The target is a restriction endonuclease from Spiribacter.

Target sequence: MTLNQFIRAVKRMYRAYNKMQHQWRVMQTEKHETGEDFEHWVAAQLRKHGWATKVTPARGDNGIDVIAKKNGRVAGIQCKRYTAKVGNKPVQEILAAQAFHELDILAVVTTVGYTPSARELASRTGVMLLLDTQLSRL

Starting nanobody, numbered sequentially along the chain: EVQLQASGGGLVQPGGSLRLSCAASGITSSLRDMSWYRQAPGKQREVVATILRDGNTLYQDSVEGRFTISRDMAKNTVYLQMNSLKPEDTAVYFCNAEESGRRGVQYWGQGTQVTVSS

In silico complex, binder last:
Amino acid sequence: MTLNQFIRAVKRMYRAYNKMQHQWRVMQTEKHETGEDFEHWVAAQLRKHGWATKVTPARGDNGIDVIAKKNGRVAGIQCKRYTAKVGNKPVQEILAAQAFHELDILAVVTTVGYTPSARELASRTGVMLLLDTQLSRL
Amino acid sequence: EVQLQASGGGLVQPGGSLRLSCAASGITSSLRDMSWYRQAPGKQREVVATILRDGNTLYQDSVEGRFTISRDMAKNTVYLQMNSLKPEDTAVYFCNAEESGRRGVQYWGQGTQVTVSS
């Protein structure tokens, strides 16, 4: 086996691993019957981490799905139950919600992942991008 | 400057109720929120309930459905109605207010003791 053959084999394994992780994350998304179920689940997880929370009403005009407070910090959270990677729109939406709410932390939470453009926009604007398994990072 | 006066604590049996009050005075700027915190012996201070400027109310898990935060805008007073009290609710309760904007100034009231014991 040449060095180039070995490198190609490692790249194939890494791509296969990433594909399996994506499929697993899609399956985890399907455990939440609705976007509303996901919002309540996120709020419950934050409470386990010591946050006081509220899930905003579906017809609420807040631009935020979950509001949370801990240690003097107020977080506004958009929750996206998608089977595909999240793009720029949710990042733009939580940024706009800051105009109507006094927030210290802006976050998006999803079950699958984020596009490179969403990651770049969040990096430039200070929006936190989280997976459902990463809520403790708030 | 903003001063917070908390009252209403006491000794109560399990299953009982208490109502805490927090009167704010000296308000010269907009407040973002007012909160109740509690601290049990040997534990860290934790947020119990918050009322935001827009009226949204936030609760921690152990008190949801039993405690209610409310306010009287005319009196600049925030209340915590505590129902179905349990021994684990025993703590010193503190009122807190936070200013709007990036300054983030916090004001704390004196604690009021709540003891739930048979």
């Amino acid at each position: 086996m040449t060095l180039n053959q070995f490198i190609r084999a490692v790249k194939r394994m890494y791509r296969a691993y990433n594909k399996m992780q994506h499929q697993w994350r899609v399956m985890q998304t399907e455990k939440h019957e609705t976007g509303e179920d996901f919002e309540h689940w996120v709020a419950a997880q934050l409470r386990k981490h010591g946050w006081a929370t509220k899930v905003t009403p579906a017809r609420g005009d807040n631009g935020i799905d979950v509001i949370a407070k801990k240690n003097g910090r107020v977080a506004g959270i958009q929750c996206k139950r998608y089977t595909a990677k999240v793009g720029n729109k949710p990042v733009q939406e939580i940024l706009a919600a800051q105009a109507f709410h006094e927030l210290d932390i802006l976050a998006v939470v999803t079950t699958v992942g984020y596009t490179p453009s969403a990651r770049e926009l969040a990096s430039r604007t200070g929006v936190m991008l989280l997976l459902d398994t990463q809520l403790s990072r708030l | 400057e903003v001063q917070l006066q908390a009252s209403g604590g006491g000794l109560v049996q399990p299953g009982g109720s208490l109502r805490l009050s927090c009167a704010a005075s000296g308000i010269t700027s907009s407040l973002r929120d007012m909160s109740w915190y509690r601290q049990a012996p040997g534990k860290q201070r934790e947020v119990v309930a918050t009322i935001l400027r827009d009226g949204n109310t936030l609760y921690q898990d152990s008190v949801e459905g039993r405690f209610t935060i409310s306010r009287d805008m005319a009196k600049n007073t925030v209340y915590l109605q505590m129902n179905s009290l349990k021994p684990e609710d025993t703590a010193v309760y503190f009122c807190n207010a936070e200013e709007s904007g990036r300054r983030g100034v916090q004001y704390w009231g004196q604690g009021t003791q709540v003891t739930v014991s048979s």

All structures here are computed rather than measured, as is every verdict on whether a substitution strengthens, weakens or maintains binding.

## Variant 1: position 59

Y to F at position 59, in CDR2, leaves predicted binding essentially unchanged, and the starting design remains the incumbent. Both residues hydrogen-bond through their backbone to target R47 and to the backbone of target T53. Neither bond needs the tyrosine hydroxyl, which probably explains why it can go.

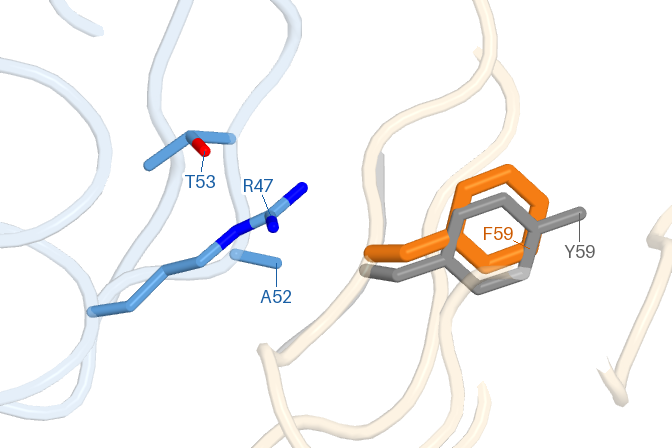
Y to F at position 59, with the old side chain in gray, the new one in orange, and target R47, A52 and T53 in blue. Only one of the repeated predictions is pictured each time, with dashes for its possible hydrogen bonds; the text counts only contacts that most of the models share.

## Variant 2: position 102

R to G at position 102, in CDR3, makes no appreciable difference to predicted binding and is not kept. Neither residue has a lasting contact with the target, so this charged side chain appears dispensable.

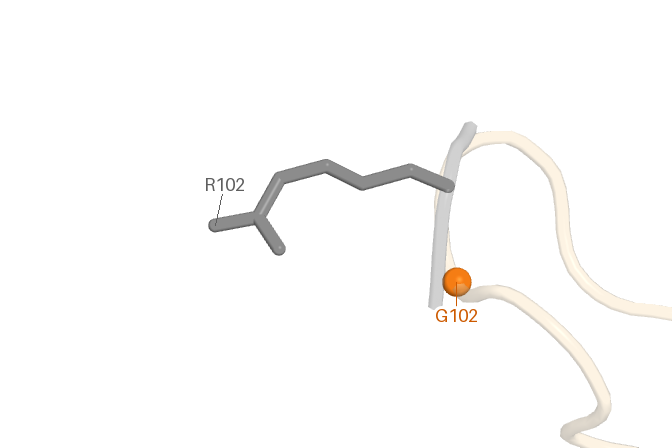
R to G at position 102, with the old binder superimposed on the new pose and no target residue near enough to draw.

## Variant 3: positions 32 and 56

R to Y at position 32, in CDR1, and N to E at position 56, in CDR2, together bring a large predicted loss. In the incumbent, binder R32 forms a salt bridge with target D104, hydrogen-bonds to the backbone of G72, and rests against V74 and E102. Binder N56 lies against target K54 and hydrogen-bonds to it.

The variant cannot be placed reliably on the target, so its contacts are unknown. Tyrosine lacks the charge for the salt bridge, but either substitution could be responsible.

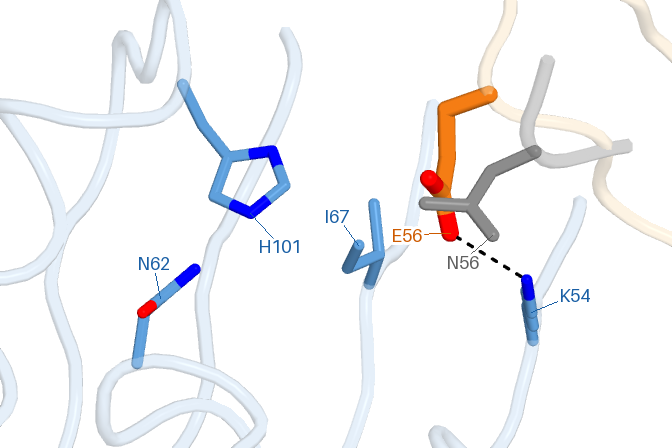
N to E at position 56, with target K54, N62, I67 and H101.

## Variant 4: positions 57 and 58

With T to W at position 57 and L to N at position 58, predicted binding is much weaker. In the incumbent's CDR2, T57 only grazes target T53 and K54, whereas L58 nestles against the target strand residues A52, T53, K54, I67 and A68. No dependable pose emerges for the variant. A polar amide is probably a poor replacement for leucine on this partly nonpolar patch, though the bulky tryptophan may also interfere.

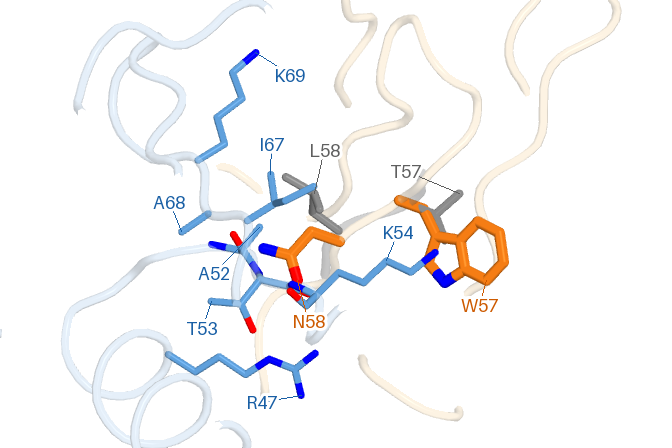
T to W at position 57 and L to N at position 58, overlaid on the incumbent's pose beside target residues including A52, T53, K54 and I67.

## Variant 5: positions 35 and 100

S to N at position 35, in CDR1, is paired with S to T at position 100, in CDR3, and the predicted loss is large. Binder S35 hydrogen-bonds to target K69, and binder S100 to target E102. Both replacements can still form hydrogen bonds but take more room, so crowding is a possible cause. The variant's placement is too uncertain to confirm this at either site.

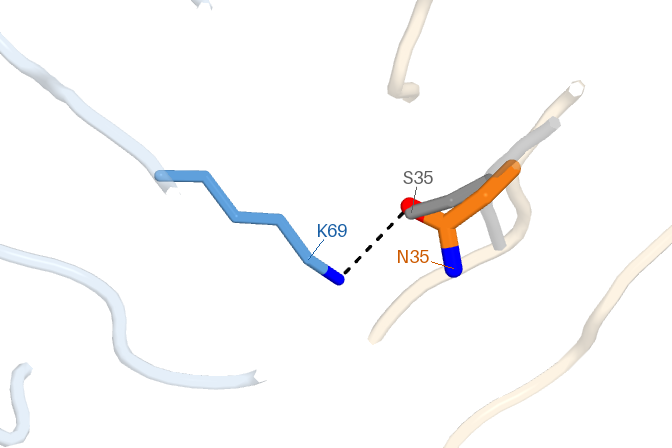
S to N at position 35, with target K69.

## Variant 6: positions 32 and 54

R to Y at position 32, this time with D to H at position 54 in CDR2, makes predicted binding far weaker. Binder D54 only brushes target H101, while R32 bridges to target D104, and the variant yields no trustworthy pose. Two large losses now share Y32, which casts suspicion on removing the arginine, although neither tests that change alone.

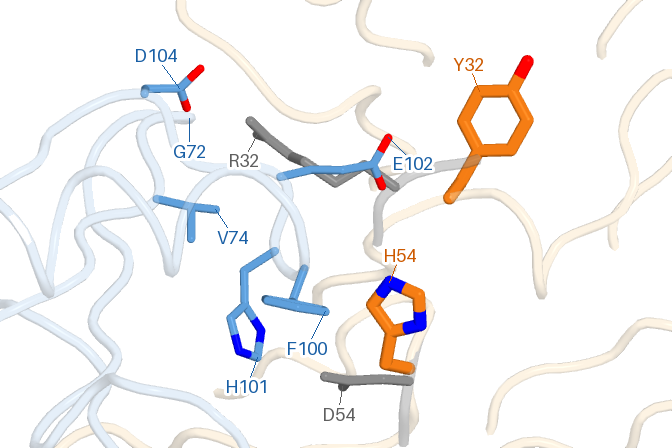
R to Y at position 32 and D to H at position 54, overlaid on the incumbent's pose with target G72, V74, F100, H101, E102 and D104.

## Variant 7: positions 59 and 106

Y to F at position 59 and Q to N at position 106, in CDR3, give a predicted gain, and both pass into the new incumbent. Binder F59 preserves the backbone bonds to target R47 and T53. Binder Q106 makes glancing contact with target G72, and the shorter N106 has no persistent partner in this model. Since F59 alone is neutral, the gain probably depends on N106, by itself or in combination, but the contacts do not explain it.

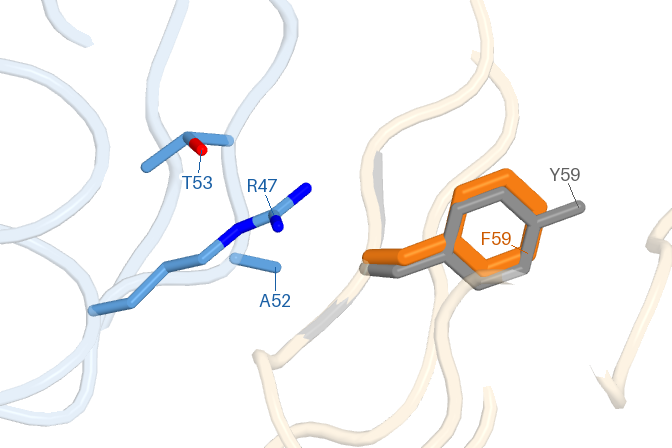
Y to F at position 59, with target R47, A52 and T53.

## Variant 8: positions 56 and 100

N to T at position 56 and S to R at position 100 produce a large predicted loss. Binder T56 gives up the hydrogen bond to target K54 and merely skims K54 and I67. Binder R100 lies against target E102, replacing serine's hydrogen bond with a salt bridge. Elsewhere, binder R32 loses its bond to the target G72 backbone, and binder L52 its packing against target I67. The new ion pair apparently cannot offset these losses.

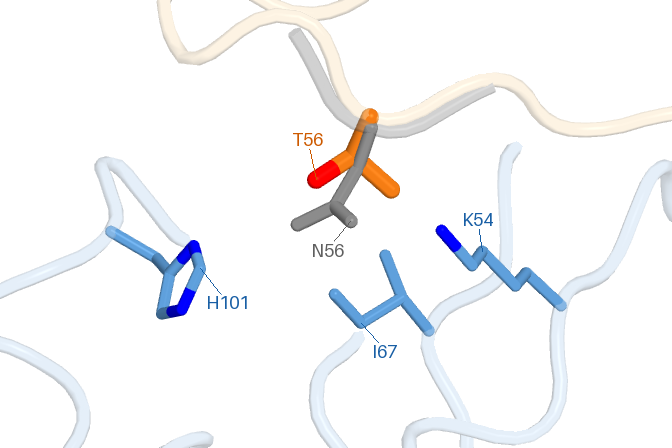
N to T at position 56, with target K54, I67 and H101.

## Variant 9: position 100

S to R at position 100, taken alone, weakens predicted binding. The salt bridge to target E102 forms again, and binder R103 gains one with target D104. However, binder G101 loses its backbone hydrogen bond to E102, and binder L52 again loses its hold on target I67. The long arginine may disturb the surrounding fit despite its complementary charge. The loss is smaller than in the preceding variant, suggesting that T56 carries an additional cost there.

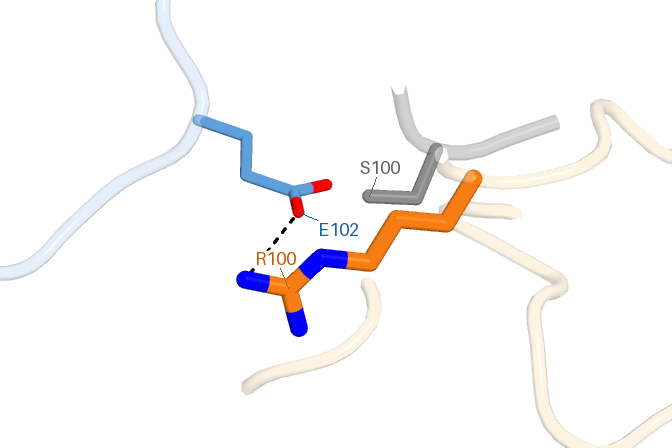
S to R at position 100, with target E102.

## Variant 10: position 98

E to S at position 98, in CDR3, strengthens predicted binding, and this variant becomes the incumbent. Binder E98, salt-bridged to target K69 in the starting design, has only marginal contact with K69 and G72 by this stage. S98 makes no consistent contact.

Other contacts shift. Binder V47 gains packing against target W51 and K69, and binder R32 switches its hydrogen bond from the backbone of target G72 to that of E102. Binder D33 loses its packing against target K69, and binder D54 its hydrogen bond to target H101. The benefit may be indirect, with a smaller, neutral side chain letting the surfaces settle together differently.

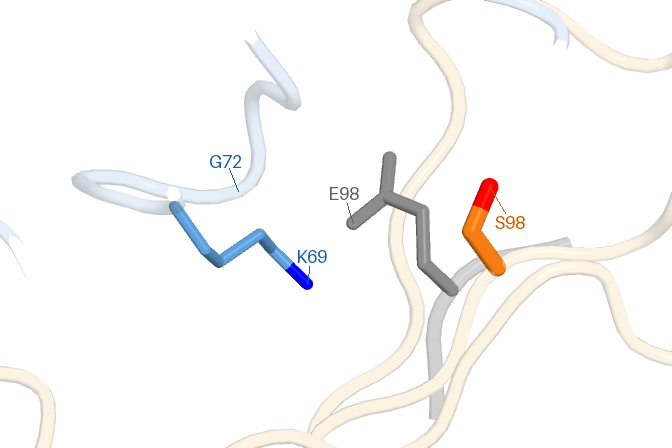
E to S at position 98, with target K69 and G72.

## Variant 11: positions 54 and 59

D to R at position 54 and F to D at position 59 result in a predicted loss. Binder R54, like the aspartate, stays at the fringe, lightly touching target N62, F100 and H101. Binder D59 keeps the backbone bonds and adds a salt bridge to target R47, and binder Q60 gains a hydrogen bond to the target G50 backbone. Binder N56, however, loses its bond to target K54, which may help outweigh these additions.

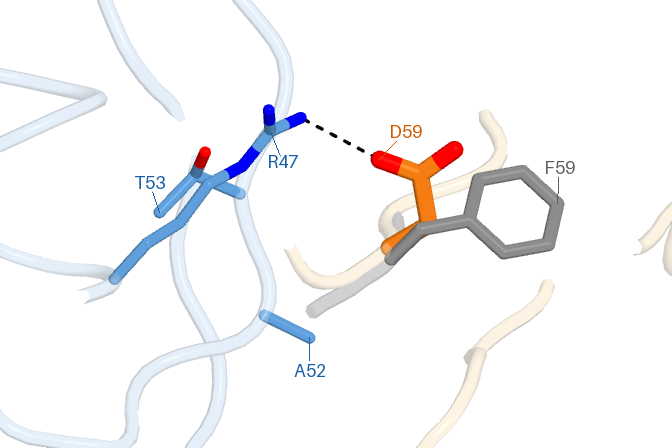
F to D at position 59, with target R47, A52 and T53.

## Variant 12: position 103

After R to K at position 103, in CDR3, predicted binding is about the same, and the incumbent stands. The arginine rests against target D104, which the lysine scarcely reaches. Close packing here seems to matter little, at least while the positive charge remains.

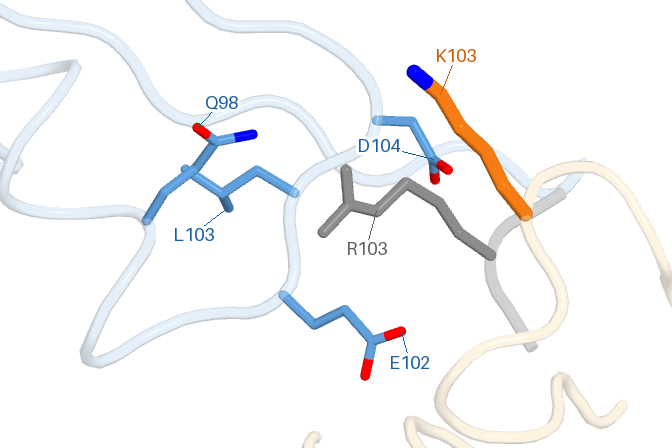
R to K at position 103, with target Q98, E102, L103 and D104.

## Variant 13: positions 33 and 58

Combining D to L at position 33, in CDR1, with L to S at position 58 causes a large predicted loss. Binder D33 forms a salt bridge with target K69, and binder L58 covers its strand patch, which now includes K69. The new contacts cannot be modelled with confidence. Leucine cannot pair with a charge and serine offers little nonpolar surface, so either substitution could account for the result.

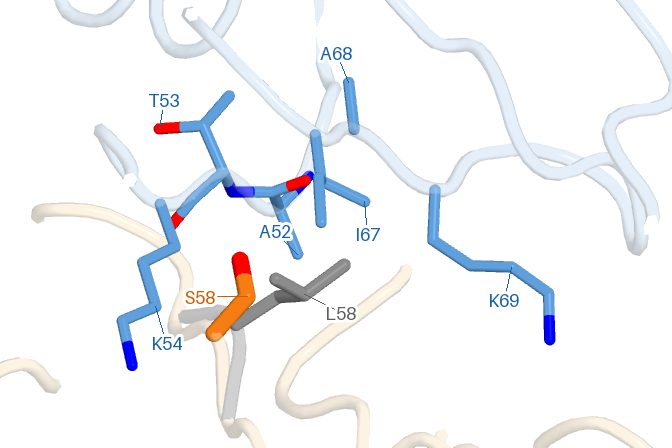
L to S at position 58, overlaid on the incumbent's pose with target A52, T53, K54, I67, A68 and K69.

## Variant 14: positions 50 and 53

T to S at position 50 and R to K at position 53, both in CDR2, leave predicted binding level and are not adopted. Packing between binder T50 and target K69 fades to a light touch, as does the salt bridge between binder R53 and target E102. Binder V47 also loses its packing against K69. These contacts appear to have some slack when the replacements are smaller and chemically similar.

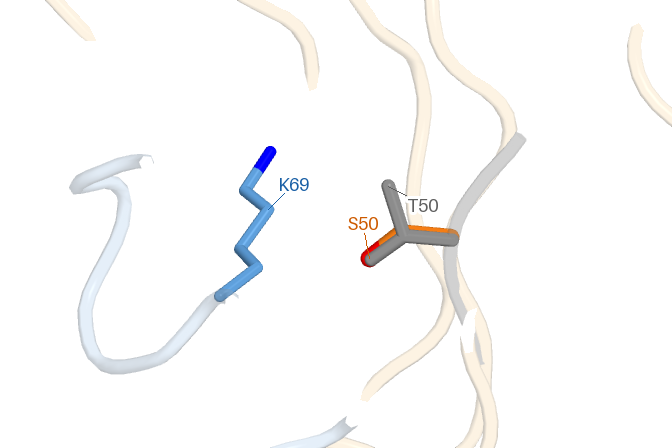
T to S at position 50, with target K69.

## Variant 15: position 50

T to I at position 50 is enough by itself for a large predicted loss. The threonine sits against target K69, and with isoleucine no convincing pose is found. Given that serine is tolerated in the preceding variant, the site probably needs a small or hydroxyl-bearing residue. Isoleucine may crowd the lysine or make the surroundings of its charge too nonpolar.

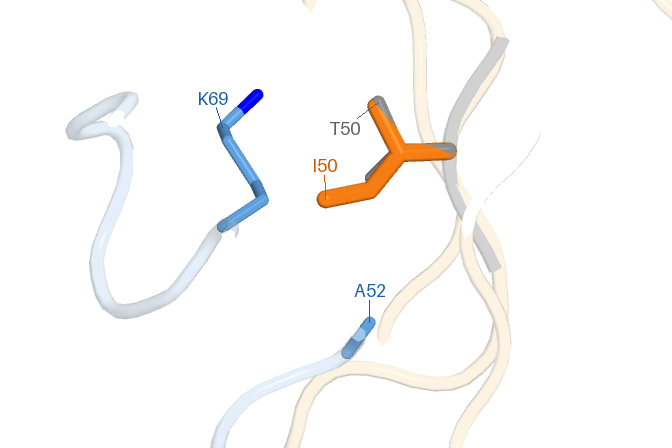
T to I at position 50, overlaid on the incumbent's pose with target A52 and K69.

## Variant 16: positions 59 and 106

With F to W at position 59 and N to M at position 106, predicted binding is far weaker. Binder W59 retains the backbone bonds to target R47 and T53. In the current incumbent, N106 touches target G72 and hydrogen-bonds to its backbone; M106 lies against target N71 and G72 without that bond. Binder Y37 also loses its bond to G72, while binder R32 switches from the target E102 backbone back to G72. Disrupted bonding to this target loop is a plausible cause, though the larger ring at position 59 may contribute.

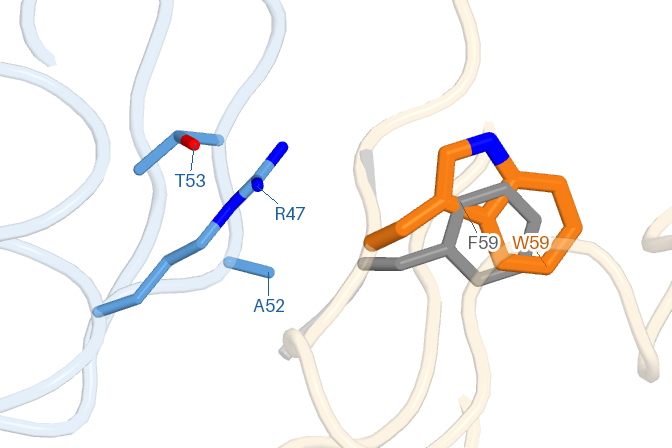
F to W at position 59, with target R47, A52 and T53.

## Variant 17: positions 32 and 50

R to N at position 32 and T to D at position 50 lead to a large predicted loss. No reliable arrangement of the complex emerges. Asparagine cannot reproduce binder R32's salt bridge to target D104 and has less reach toward V74 and E102. Aspartate could in principle pair with target K69, which T50 contacts, but any such benefit fails to rescue the combination.

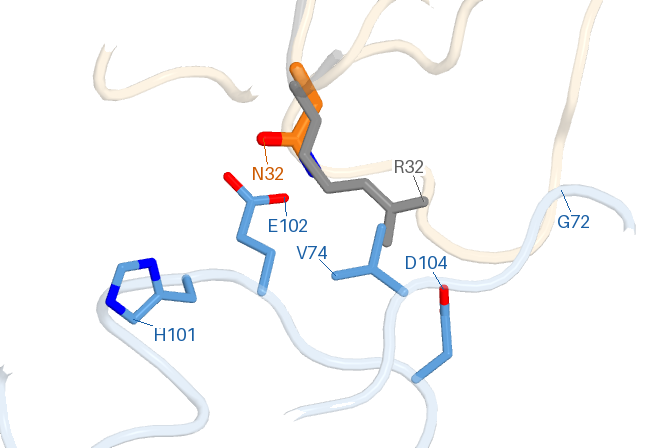
R to N at position 32, overlaid on the incumbent's pose with target G72, V74, H101, E102 and D104.

## The final design and what the predictions favor

The best design is variant 10, which carries Y to F at position 59, E to S at position 98 and Q to N at position 106. Its complex is modelled with confidence, and its predicted binding is much stronger than that of the starting design.

Final sequence: EVQLQASGGGLVQPGGSLRLSCAASGITSSLRDMSWYRQAPGKQREVVATILRDGNTLFQDSVEGRFTISRDMAKNTVYLQMNSLKPEDTAVYFCNASESGRRGVNYWGQGTQVTVSS

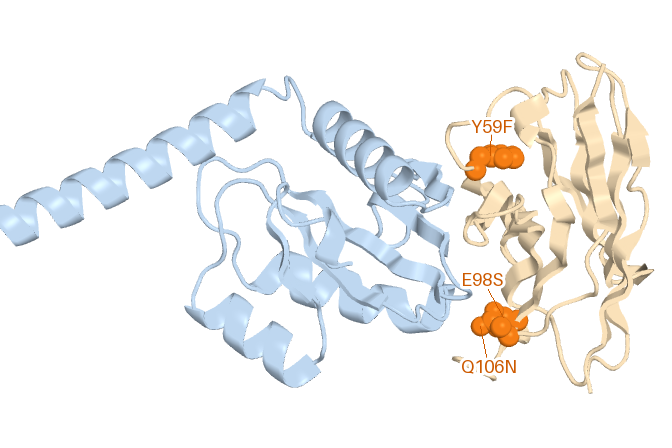
The final complex, with the target in pale blue, the binder in pale orange, and side chains that differ from the start as orange spheres.

The predictions favor a compact polar setting for target K69, with a negative charge from binder D33, hydrogen bonds from S35 and N96, and threonine or serine at position 50. Along the target's strands, they favor a nonpolar binder L58, an N56 that bonds to target K54, and a backbone at position 59 that pairs with target T53. Binder D61 and E64 complement target R47, though neither is varied.

At the target's acidic E102 and D104, the preferred binder residues are a long, positive R32 and a small, hydrogen-bonding S100. Near target G72, they are a small, neutral S98 and the short amide of N106. Support for binder positions 32, 33, 35, 56, 58 and 106 comes from paired substitutions, so their individual weight is less certain.

The predictions disfavor nonpolar bulk at binder position 50, arginine at position 100, and variants that give up R32 or L58. They also caution against adding a salt bridge at the expense of existing hydrogen bonds and packing.